The binder covers a mostly helical surface of ScpB, a subunit of the SMC-Scp complex from Actinomycetota, where hydrophobic side chains lie beside charged ones. Every judgement of binding here rests on computed structures and outcomes, not on experiments.

Target sequence: MKTESAVLTFLLSIHPVQVTVAEVARELVGEDASFLERDATDRAAKSLSGFGLIHLHRNLLSPTRAALRAKELFDL

Starting antibody Fv: VH: QVQLQESGGGLVQPRGSLKLSCAASGFTFSNYQMNWVRQAPGKGLEWVARISILVRSYATYYADSVRDRFTISRDDSQSMLYLQMNNLKTEDTGIYYCVRSIFTLQFEYWGQGTTLTVSS VL: DIQLTQSPSSLAVSAGEKVTMNCKSSQNLLYEASGRNLLAWYRQKPGQSPKLLIYWASTRASGVPDRFTGSGSGTDFTLTISSVQAEDLAVYYCKQYNKGYTFGGGTKLEIK

Co-folded model of the target and the binder:
């Protein structure tokens, strides 16, 4: 839940710029991150994609239109 | 709407101690890495310290110039950032900014700063 | 530590002129896993806190006018202002974020 929130917050803040899963992992956890921290980031991205909040395409991540609309409606 | 308000600056003698605070509002504090950046009078910017978020186990990072003297900490339940400064030196004098970043990249929002003067 | 050297330390130009300033890093800032250069540019107007202009060496932050262009790779980076305006009076800092954070010493831009 908290990792998902952090991933989504990052993607919303840089939109419309797209980033790779590796870039998100570095930004959340740094280059010296443990396996568990990187794995948690990857799982969070997959979960957000499964809930329709982000798109994952050719390892690029971007918010869905639903996520962008929610940002506008709830001042996220 | 995003607000960062630093406090706790003042005049301190060398080798003294001081704790800075930053009250955050208008955003989900726990999602953002937080930083202290300082600027000596009439000089450039110097990053001081960073504290990460829970997913990174609140990892802390320090500039070499302050390592072992300064401690950055946060309280996500109160949306507070802190900088404990010990063994202060005259070169620590400057304006200290509380800075929100998304991760390591963007110093997006900066407070107005609080002034530390270290002088005998 | 990664050192950043900015040049020139100051310059003055007339409004409408093109300005180029440089940032040189003691170490390569290319992050191989993403292909991105971990270099940012900030503007600090007199009496104000710094504001982000450019990240990943060449990506403009939201709301930054197109007259600001970042370029370069590896150890050599450039900020260009294509047609300087009066509000561009400021000190400009580069910052690396490949290993910790380091700011350059700044380039002061004055408008004649």
């Amino acid at each position: 839940m908290k990792t998902e929130s952090a991933v989504l917050t990052f993607l919303l803040s840089i939109h419309p710029v797209q980033v790779t899963v590796a870039e998100v992992a570095r930004e959340l956890v740094g280059e010296d991150a443990s396996f568990l921290e990187r794995d948690a980031t990857d799982r969070a991205a997959k979960s957000l994609s499964g809930f329709g909040l982000i798109h994952l395409h050719r390892n690029l991540l971007s918010p869905t239109r639903a996520a962008l609309r929610a940002k506008e409606l709830f001042d996220l | 709407q995003v607000q960062l308000q630093e406090s706790g600056g003042g005049l301190v003698q060398p080798r003294g101690s001081l704790k800075l605070s930053c009250a955050a509002s208008g955003f989900t504090f726990s999602n953002y890495q937080m930083n202290w950046v300082r600027q000596a009078p009439g000089k450039g910017l110097e990053w001081v310290a960073r504290i990460s978020i829970l997913v990174r186990s609140y990892a802390t990072y320090y500039a070499d110039s302050v390592r072992d003297r300064f401690t950055i900490s946060r309280d996500d339940s109160q949306s507070m950032l802190y900088l404990q400064m010990n063994n202060l030196k005259t070169e620590d004098t400057g304006i200290y900014y509380c800075v929100r970043s998304i991760f390591t990249l963007q110093f997006e929002y900066w407070g107005q700063g609080t002034t530390l003067t270290v002088s005998s | 530590d990664i050192q950043l050297t900015q040049s020139p330390s100051s310059l003055a130009v007339s409004a409408g002129e093109k300005v180029t300033m440089n940032c040189k890093s003691s170490q390569n800032l290319l992050y191989e896993a993403s292909g991105r250069n971990l270099l940012a540019w900030y503007r600090q107007k007199p009496g104000q806190s710094p504001k982000l202009l450019i990240y990943w060496a060449s990506t403009r932050a939201s709301g930054v006018p197109d007259r600001f262009t970042g370029s370069g790779s590896g150890t050599d980076f450039t900020l260009t202002i294509s047609s300087v305006q009066a509000e561009d009076l400021a000190v400009y800092y580069c910052k690396q974020y490949n290993k910790g954070y380091t700011f350059g010493g700044g380039t002061k831009l004055e408008i004649k």

HC and LC mark the antibody's heavy and light chains, each numbered sequentially rather than by an antibody scheme. Residues without either label belong to the target. Each variant is built on and compared with the reference, the best design so far.

## Variant 1

HC Leu105→Tyr + LC Tyr55→Arg + LC Asn98→Val. The first two old residues graze Glu27 and Val17 respectively, while LC Asn98 hydrogen-bonds to Arg26 through backbone and side chain. The combination is predicted to be neutral. LC Val98 keeps the backbone bond and the other two stay marginal, suggesting that the side-chain bond is dispensable.

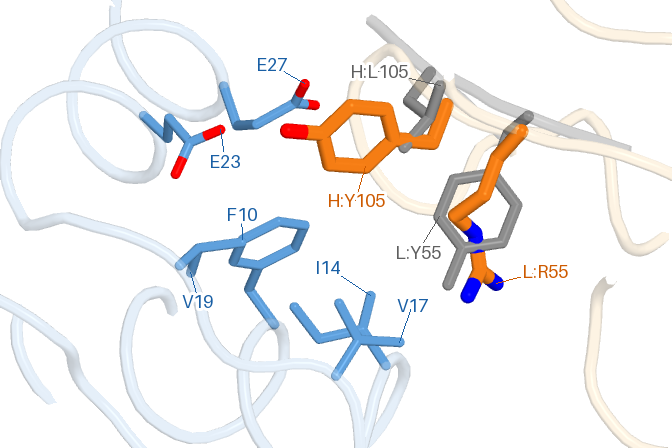
HC Leu105→Tyr and LC Tyr55→Arg near Ile14, Val17 and Glu27, with old side chains gray, new ones orange and target residues blue. Throughout, dashed lines are the polar contacts of just the one model drawn; only those that persist from model to model count as bonds in the text.

## Variant 2

HC Phe103→Leu + HC Leu105→Phe. HC Phe103 lies against Phe10, Glu27 and Leu28, and HC Leu105 brushes Glu27. The modelled interface is about as good as before. HC Leu103 retains only Glu27, adding a backbone hydrogen bond to it, so the aromatic ring seems replaceable.

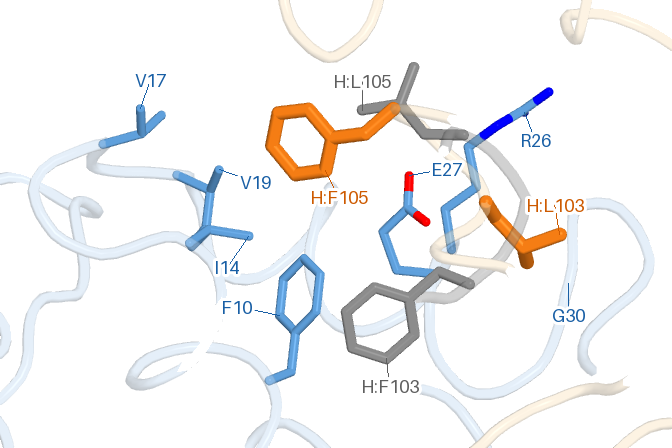
HC Phe103→Leu and HC Leu105→Phe near Phe10 and Glu27, with the old binder laid onto the new pose.

## Variant 3

HC Ile53→Gly + HC Ile102→Pro. HC Ile53 skims Ala6 and Leu28, while HC Ile102 rests on Phe10. Predicted binding hardly changes. The pose shifts, trading bonds to Ser5 and Thr9 for a hydrogen bond from HC Tyr32 to Ser13 and a salt bridge from HC Arg50 to Glu31. Gains and losses may cancel.

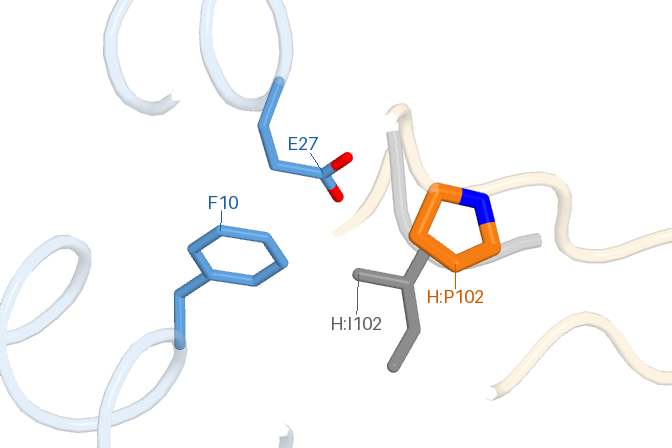
HC Ile102→Pro beside Phe10 and Glu27, with the old binder laid onto the new pose.

## Variant 4

HC Arg56→Gln + HC Ile102→Leu + LC Ala33→Ser. HC Arg56 forms salt bridges with Asp32 and Glu37 and both touches and hydrogen-bonds to Val29. HC Ile102 contacts Phe10, and LC Ala33 has no steady partner. These swaps are predicted to be neutral. HC Gln56 stays on Val29 and bonds to the Leu28 backbone, while HC Leu102 adds Ser13. The lost salt bridges apparently contribute little.

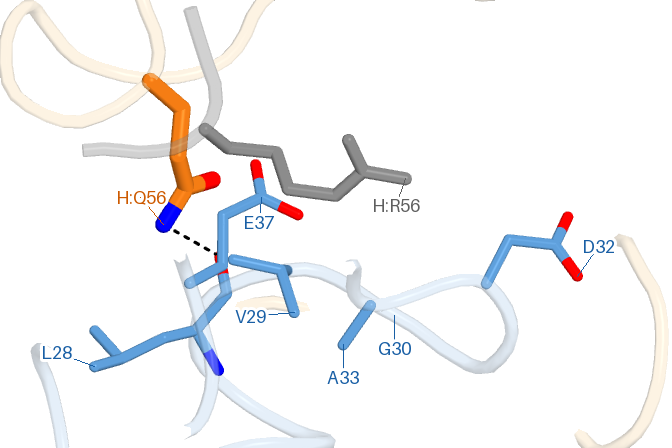
HC Arg56→Gln near Leu28, Val29, Asp32 and Glu37.

## Variant 5

HC Arg56→Ile + HC Phe103→Met. This replaces the arginine bridging to Asp32 and Glu37 and the ring covering Phe10, Glu27 and Leu28. The modelled interface holds steady. HC Ile56 sits against Leu28 and Val29, and HC Met103 against Phe10 and Glu27, so nonpolar contact seems an adequate substitute.

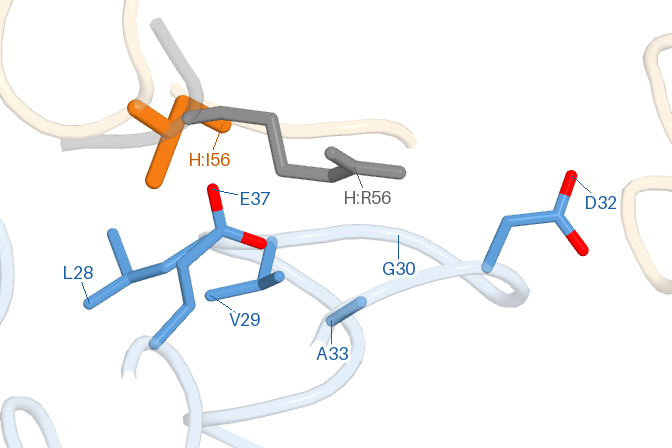
HC Arg56→Ile near Leu28, Val29, Asp32 and Glu37.

## Variant 6

LC Tyr31→Glu + LC Trp56→Leu. The tyrosine leans on Arg26, and the tryptophan covers Val17 and Val19. The pair is predicted to impair binding. No reliable pose emerges, so new contacts cannot be read, though losing two broad aromatic surfaces is a plausible cause.

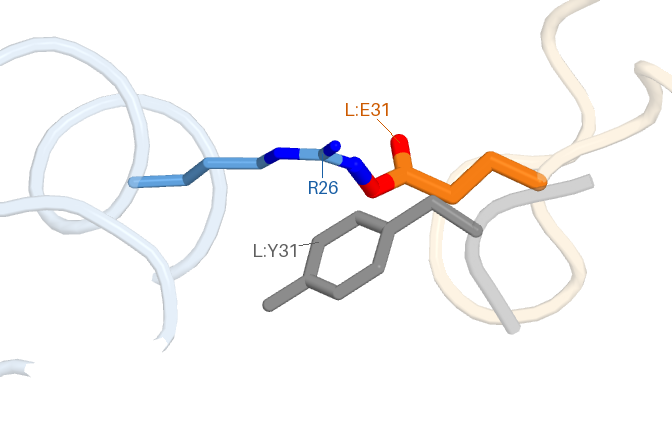
LC Tyr31→Glu beside Arg26.

## Variant 7

HC Val55→Asn + LC Tyr31→Asn + LC Trp56→Lys. HC Val55 touches Thr3, and the two aromatics cover Arg26, Val17 and Val19. This variant is predicted to bind far more weakly, and its placement is uncertain. Lysine should suit the two target valines poorly, but no swap is tested alone.

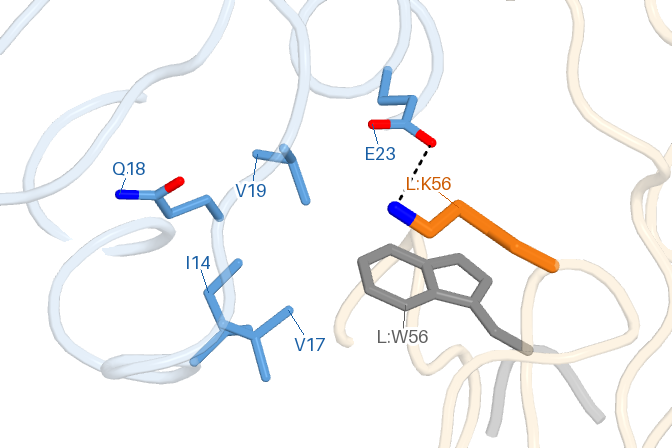
LC Trp56→Lys near Ile14, Val17 and Val19.

## Variant 8

HC Leu54→Glu + HC Arg56→Asn + LC Leu38→Phe. HC Leu54 contacts Lys2, HC Arg56 engages Val29, Asp32 and Glu37, and LC Leu38 meets Arg26. The modelled interface improves, and all three swaps enter the reference. HC Glu54 forms a salt bridge with Lys2, HC Asn56 keeps only Val29, and LC Phe38 stays on Arg26. The new charge pair may help, as may a ring against the arginine's flat, charged end.

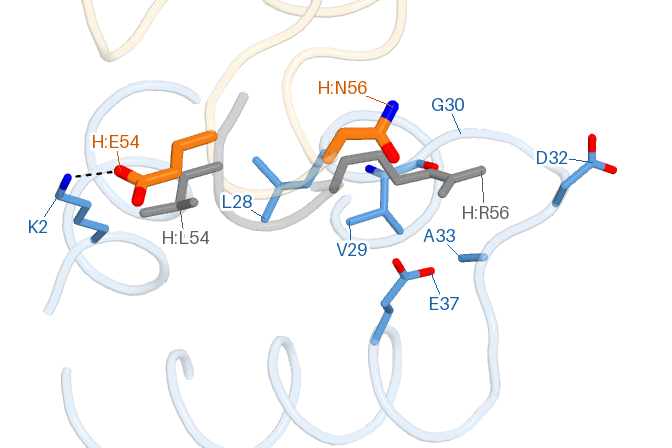
HC Arg56→Asn and HC Leu54→Glu near Lys2, Val29, Asp32 and Glu37.

## Variant 9

HC Phe103→Lys + HC Leu105→Asn + LC Ser34→Asn. In the new reference, HC Phe103 contacts Ala6, Phe10, Glu27 and Leu28. HC Leu105 touches Phe10 and bonds to Glu27 through its backbone, and LC Ser34 meets Glu23. The set is predicted to be strongly deleterious. No dependable pose results, perhaps because polar groups replace the hydrophobic cover over Phe10.

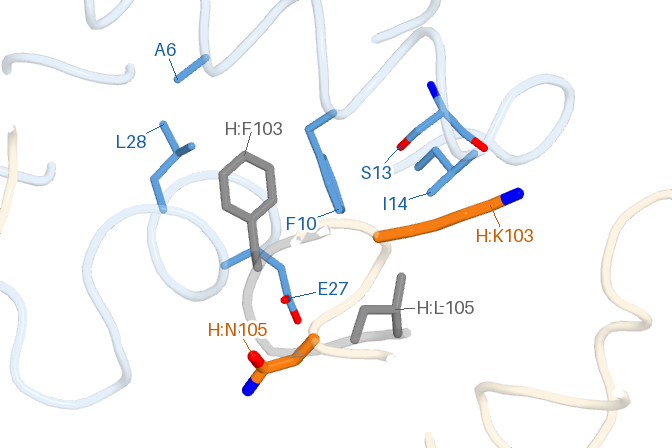
HC Phe103→Lys and HC Leu105→Asn near Phe10, Glu27 and Leu28, laid onto the earlier design's pose.

## Variant 10

HC Asn31→Thr + LC Arg36→Thr + LC Phe38→Ser. HC Asn31 hydrogen-bonds to Ser5 and Thr9, LC Arg36 holds Glu23 by a salt bridge and also binds the Gln18 backbone, and LC Phe38 lies on Arg26. The modelled interface deteriorates sharply, leaving the pose unresolved. The short LC replacements probably cannot reach the old partners.

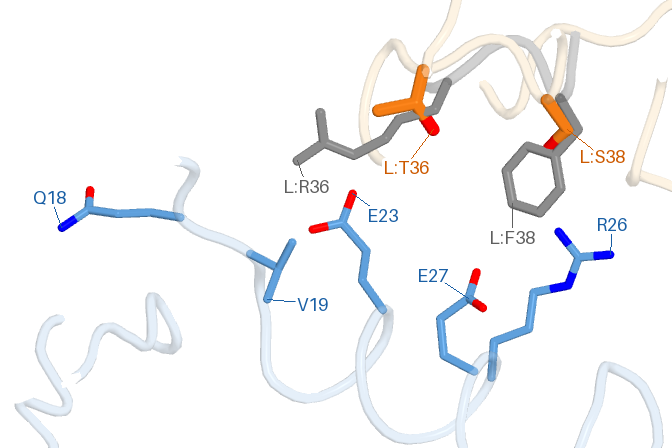
LC Arg36→Thr and LC Phe38→Ser near Gln18, Glu23 and Arg26, laid onto the earlier design's pose.

## Variant 11

HC Phe103→Pro + HC Thr104→Val. The phenylalanine spans Ala6, Phe10, Glu27 and Leu28, while the threonine hydrogen-bonds to Glu27 through backbone and side chain. This variant is predicted to bind more tightly and becomes the reference.

The pose shifts, and the bonds to Ser5 and Thr9 disappear. HC Pro103 rests on Glu27, HC Val104 fits against Glu23, Arg26 and Glu27, HC Val55 gains Ala6 and Leu28, and HC Ile102 gains Ile14. Proline may stiffen the loop while valine covers the carbon-rich stems of those charged residues.

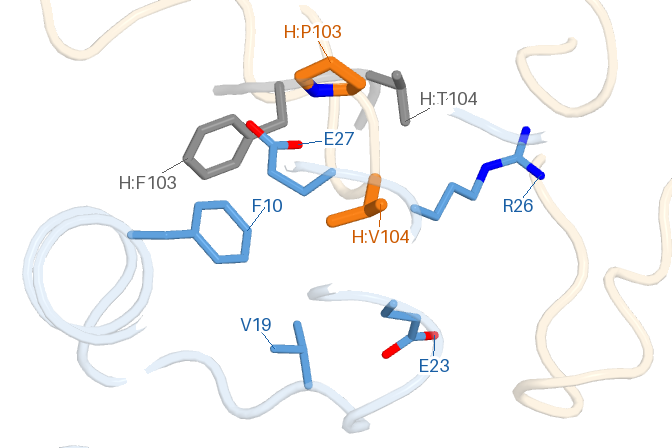
HC Thr104→Val and HC Phe103→Pro near Glu23, Arg26 and Glu27, with the old binder laid onto the new pose.

## Variant 12

HC Asn56→Lys + HC Ile102→Leu. HC Asn56 now lies on Leu28 and Val29, and HC Ile102 on Phe10 and Ile14. Together the swaps are predicted to be deleterious. HC Lys56 gains a salt bridge with Glu37 but leaves Leu28, HC Leu102 exchanges Ile14 for Glu27, and HC Val55 loses Ala6. Leucine is tolerated in variant 4, so any cost from it may depend on the newer pose.

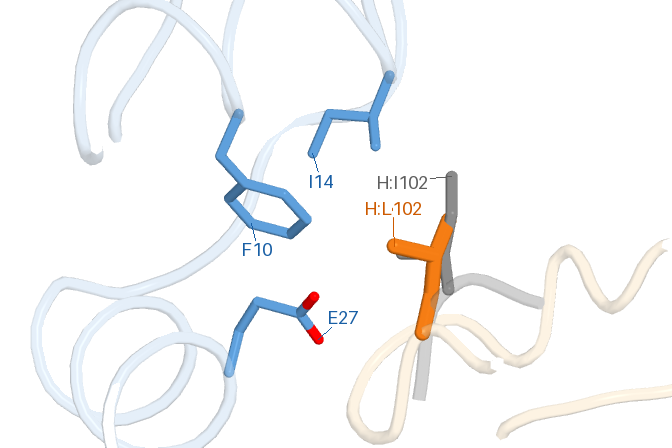
HC Ile102→Leu beside Phe10, Ile14 and Glu27.

## Variant 13

HC Tyr32→Arg + HC Val104→Gly + LC Tyr31→His. HC Tyr32 grazes Ser13, HC Val104 contacts Glu23, Arg26 and Glu27, and LC Tyr31 lies along Arg26. The modelled interface deteriorates. HC Arg32 reaches Phe10 and pairs with Glu27, but HC Gly104 has no steady contact and LC His31 only skims Ala22 and Arg26. The lost packing probably outweighs the new salt bridge.

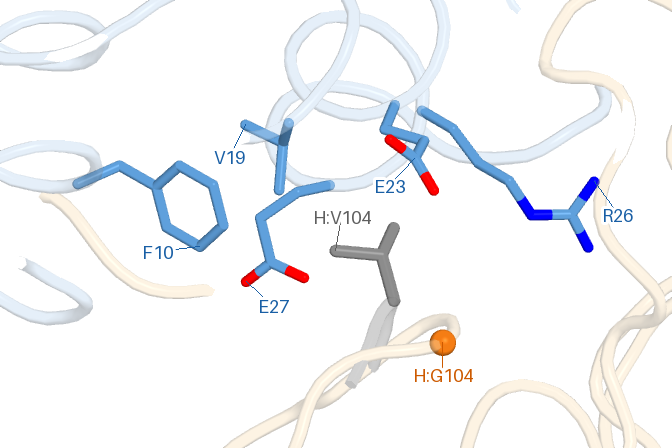
HC Val104→Gly near Glu23, Arg26 and Glu27.

## Variant 14

HC Leu105→Ile + HC Phe107→Leu + LC Tyr101→Asp. HC Leu105 sits on Ile14 and Val17, and neither aromatic touches the target consistently. The trio is predicted to improve binding greatly and is carried forward as the reference. HC Ile105 keeps the same partners and the other two still have none, so the contacts do not explain the gain. Better seating of the loops is one possibility.

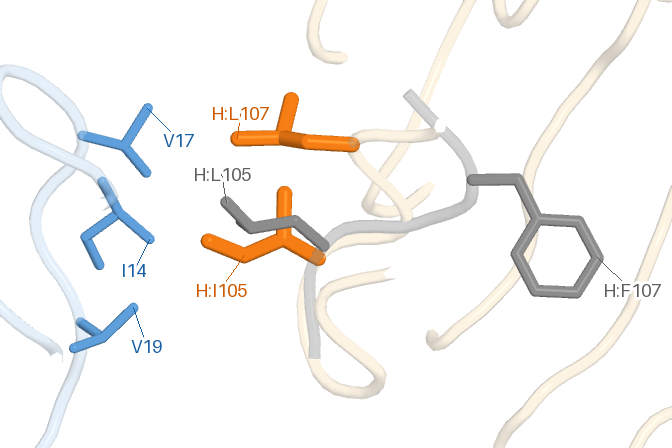
HC Leu105→Ile and HC Phe107→Leu, with Ile14, Val17 and Val19.

## Variant 15

HC Glu54→Phe + HC Asn56→Arg + LC Phe38→Met. HC Glu54 no longer has a steady partner, HC Asn56 contacts Leu28 and Val29, and LC Phe38 meets Arg26. The result is predicted to bind much more weakly. HC Phe54 touches Lys2, HC Arg56 bonds to the Asp32 backbone and pairs with Glu37, and LC Met38 stays on Arg26. However, HC Val55 loses Ala6, HC Val104 trades Arg26 for Phe10, and HC Ile105 loses Val17, which suggests a looser fit overall.

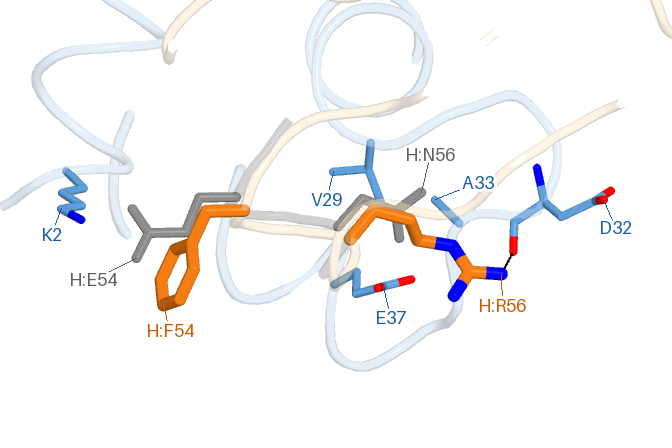
HC Asn56→Arg and HC Glu54→Phe near Lys2, Asp32 and Glu37, with the old binder laid onto the new pose.

## Variant 16

HC Asn56→Thr + HC Val104→Ser + LC Tyr31→Glu. The old residues contact, in turn, Leu28 and Val29; Glu23, Arg26 and Glu27; and Arg26. The modelled interface deteriorates severely. HC Ser104 hydrogen-bonds to Glu27, and LC Glu31 pairs with Arg26 but approaches the target's own, like-charged Glu31. The pose shifts, restoring bonds to Ser5 and Thr9 while loosening contact with Ala6, Ile14, Leu28 and Val29. Added polar bonds again appear a poor exchange for packing.

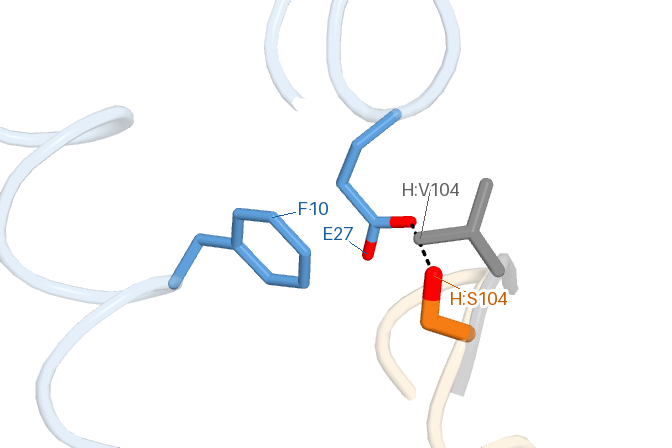
HC Val104→Ser near Phe10 and Glu27, with the old binder laid onto the new pose.

## Variant 17

LC Ala33→Ser + LC Thr59→Asn. The alanine brushes Ala22 and Arg38, and the threonine has no steady contact. Both together are predicted to be neutral, and the reference stays. The new residues remain just as peripheral, which probably explains the tolerance, although HC Ile105 loses Val17.

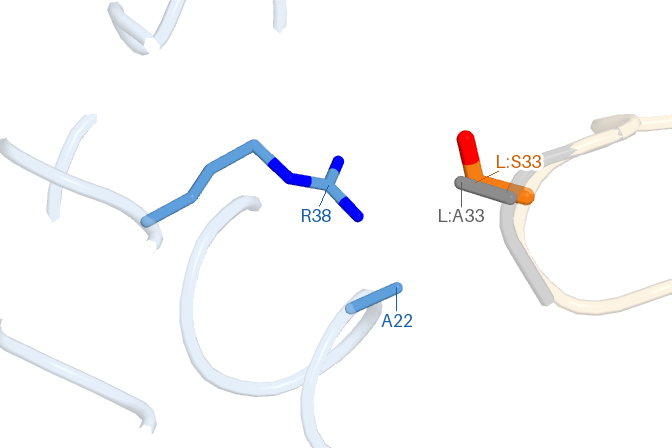
LC Ala33→Ser beside Ala22 and Arg38.

## Variant 18

HC Tyr32→Pro + HC Glu54→Arg + LC Tyr97→Leu. HC Tyr32 now rests on Ser13, HC Glu54 lacks a steady partner, and LC Tyr97 bonds to Arg26 through its backbone. The swaps are predicted to impair binding heavily. LC Leu97 keeps that bond, but HC Pro32 loses Ser13 and HC Arg54 sits near Lys2. Charge repulsion and lost packing could both contribute.

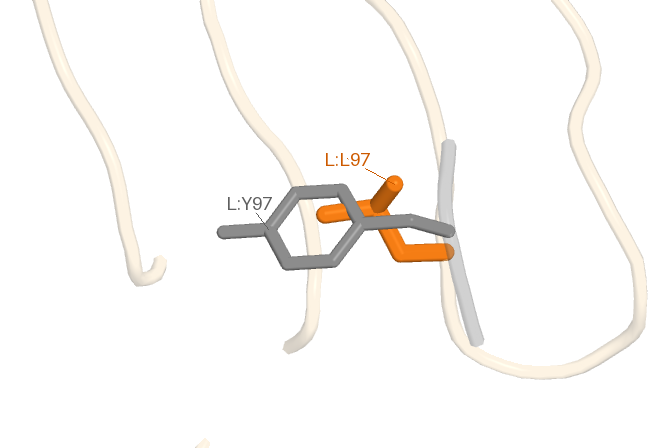
LC Tyr97→Leu, with no target residue close enough to be drawn.

## The overall best design

Variant 14, which includes the swaps from variants 8 and 11, is the best design. It is predicted to bind far more tightly than the start, with a confidently modelled interface.

Final sequence: VH: QVQLQESGGGLVQPRGSLKLSCAASGFTFSNYQMNWVRQAPGKGLEWVARISIEVNSYATYYADSVRDRFTISRDDSQSMLYLQMNNLKTEDTGIYYCVRSIPVIQLEYWGQGTTLTVSS VL: DIQLTQSPSSLAVSAGEKVTMNCKSSQNLLYEASGRNFLAWYRQKPGQSPKLLIYWASTRASGVPDRFTGSGSGTDFTLTISSVQAEDLAVYYCKQYNKGDTFGGGTKLEIK

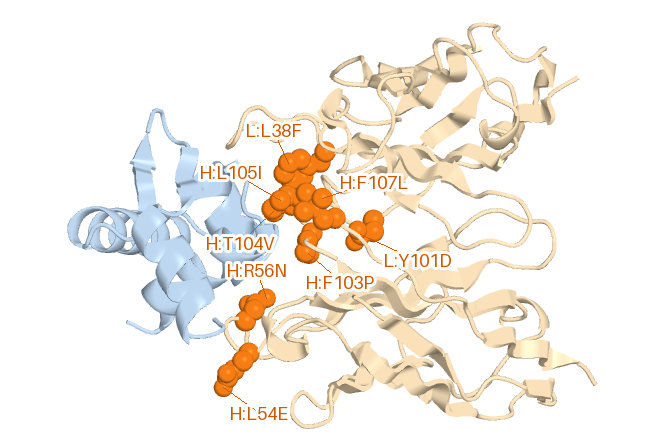
The whole final complex, with the target pale blue, the binder pale orange and side chains that differ from the start as orange spheres.

The predictions favor close, largely nonpolar packing: HC Ile102 and HC Ile105 over Phe10, Ile14 and Val17, HC Pro103 and HC Val104 against the helix bearing Glu23, Arg26 and Glu27, and HC Val55 on Ala6 and Leu28. They also favor aromatics, with LC Tyr31 and LC Phe38 on Arg26 and LC Trp56 over Val17 and Val19. Polar support comes from LC Arg36 pairing with Glu23 and from backbone bonds to Arg26, Glu27 and Glu31. The best design also has a compact HC Asn56 beside Leu28 and Val29, and an acidic HC Glu54 near Lys2.

Because swaps come in groups, individual preferences remain inferences. The predictions argue against replacing those LC aromatics, shrinking HC Val104, shortening LC Arg36, placing positive charge near Lys2, or giving up packing to gain a salt bridge.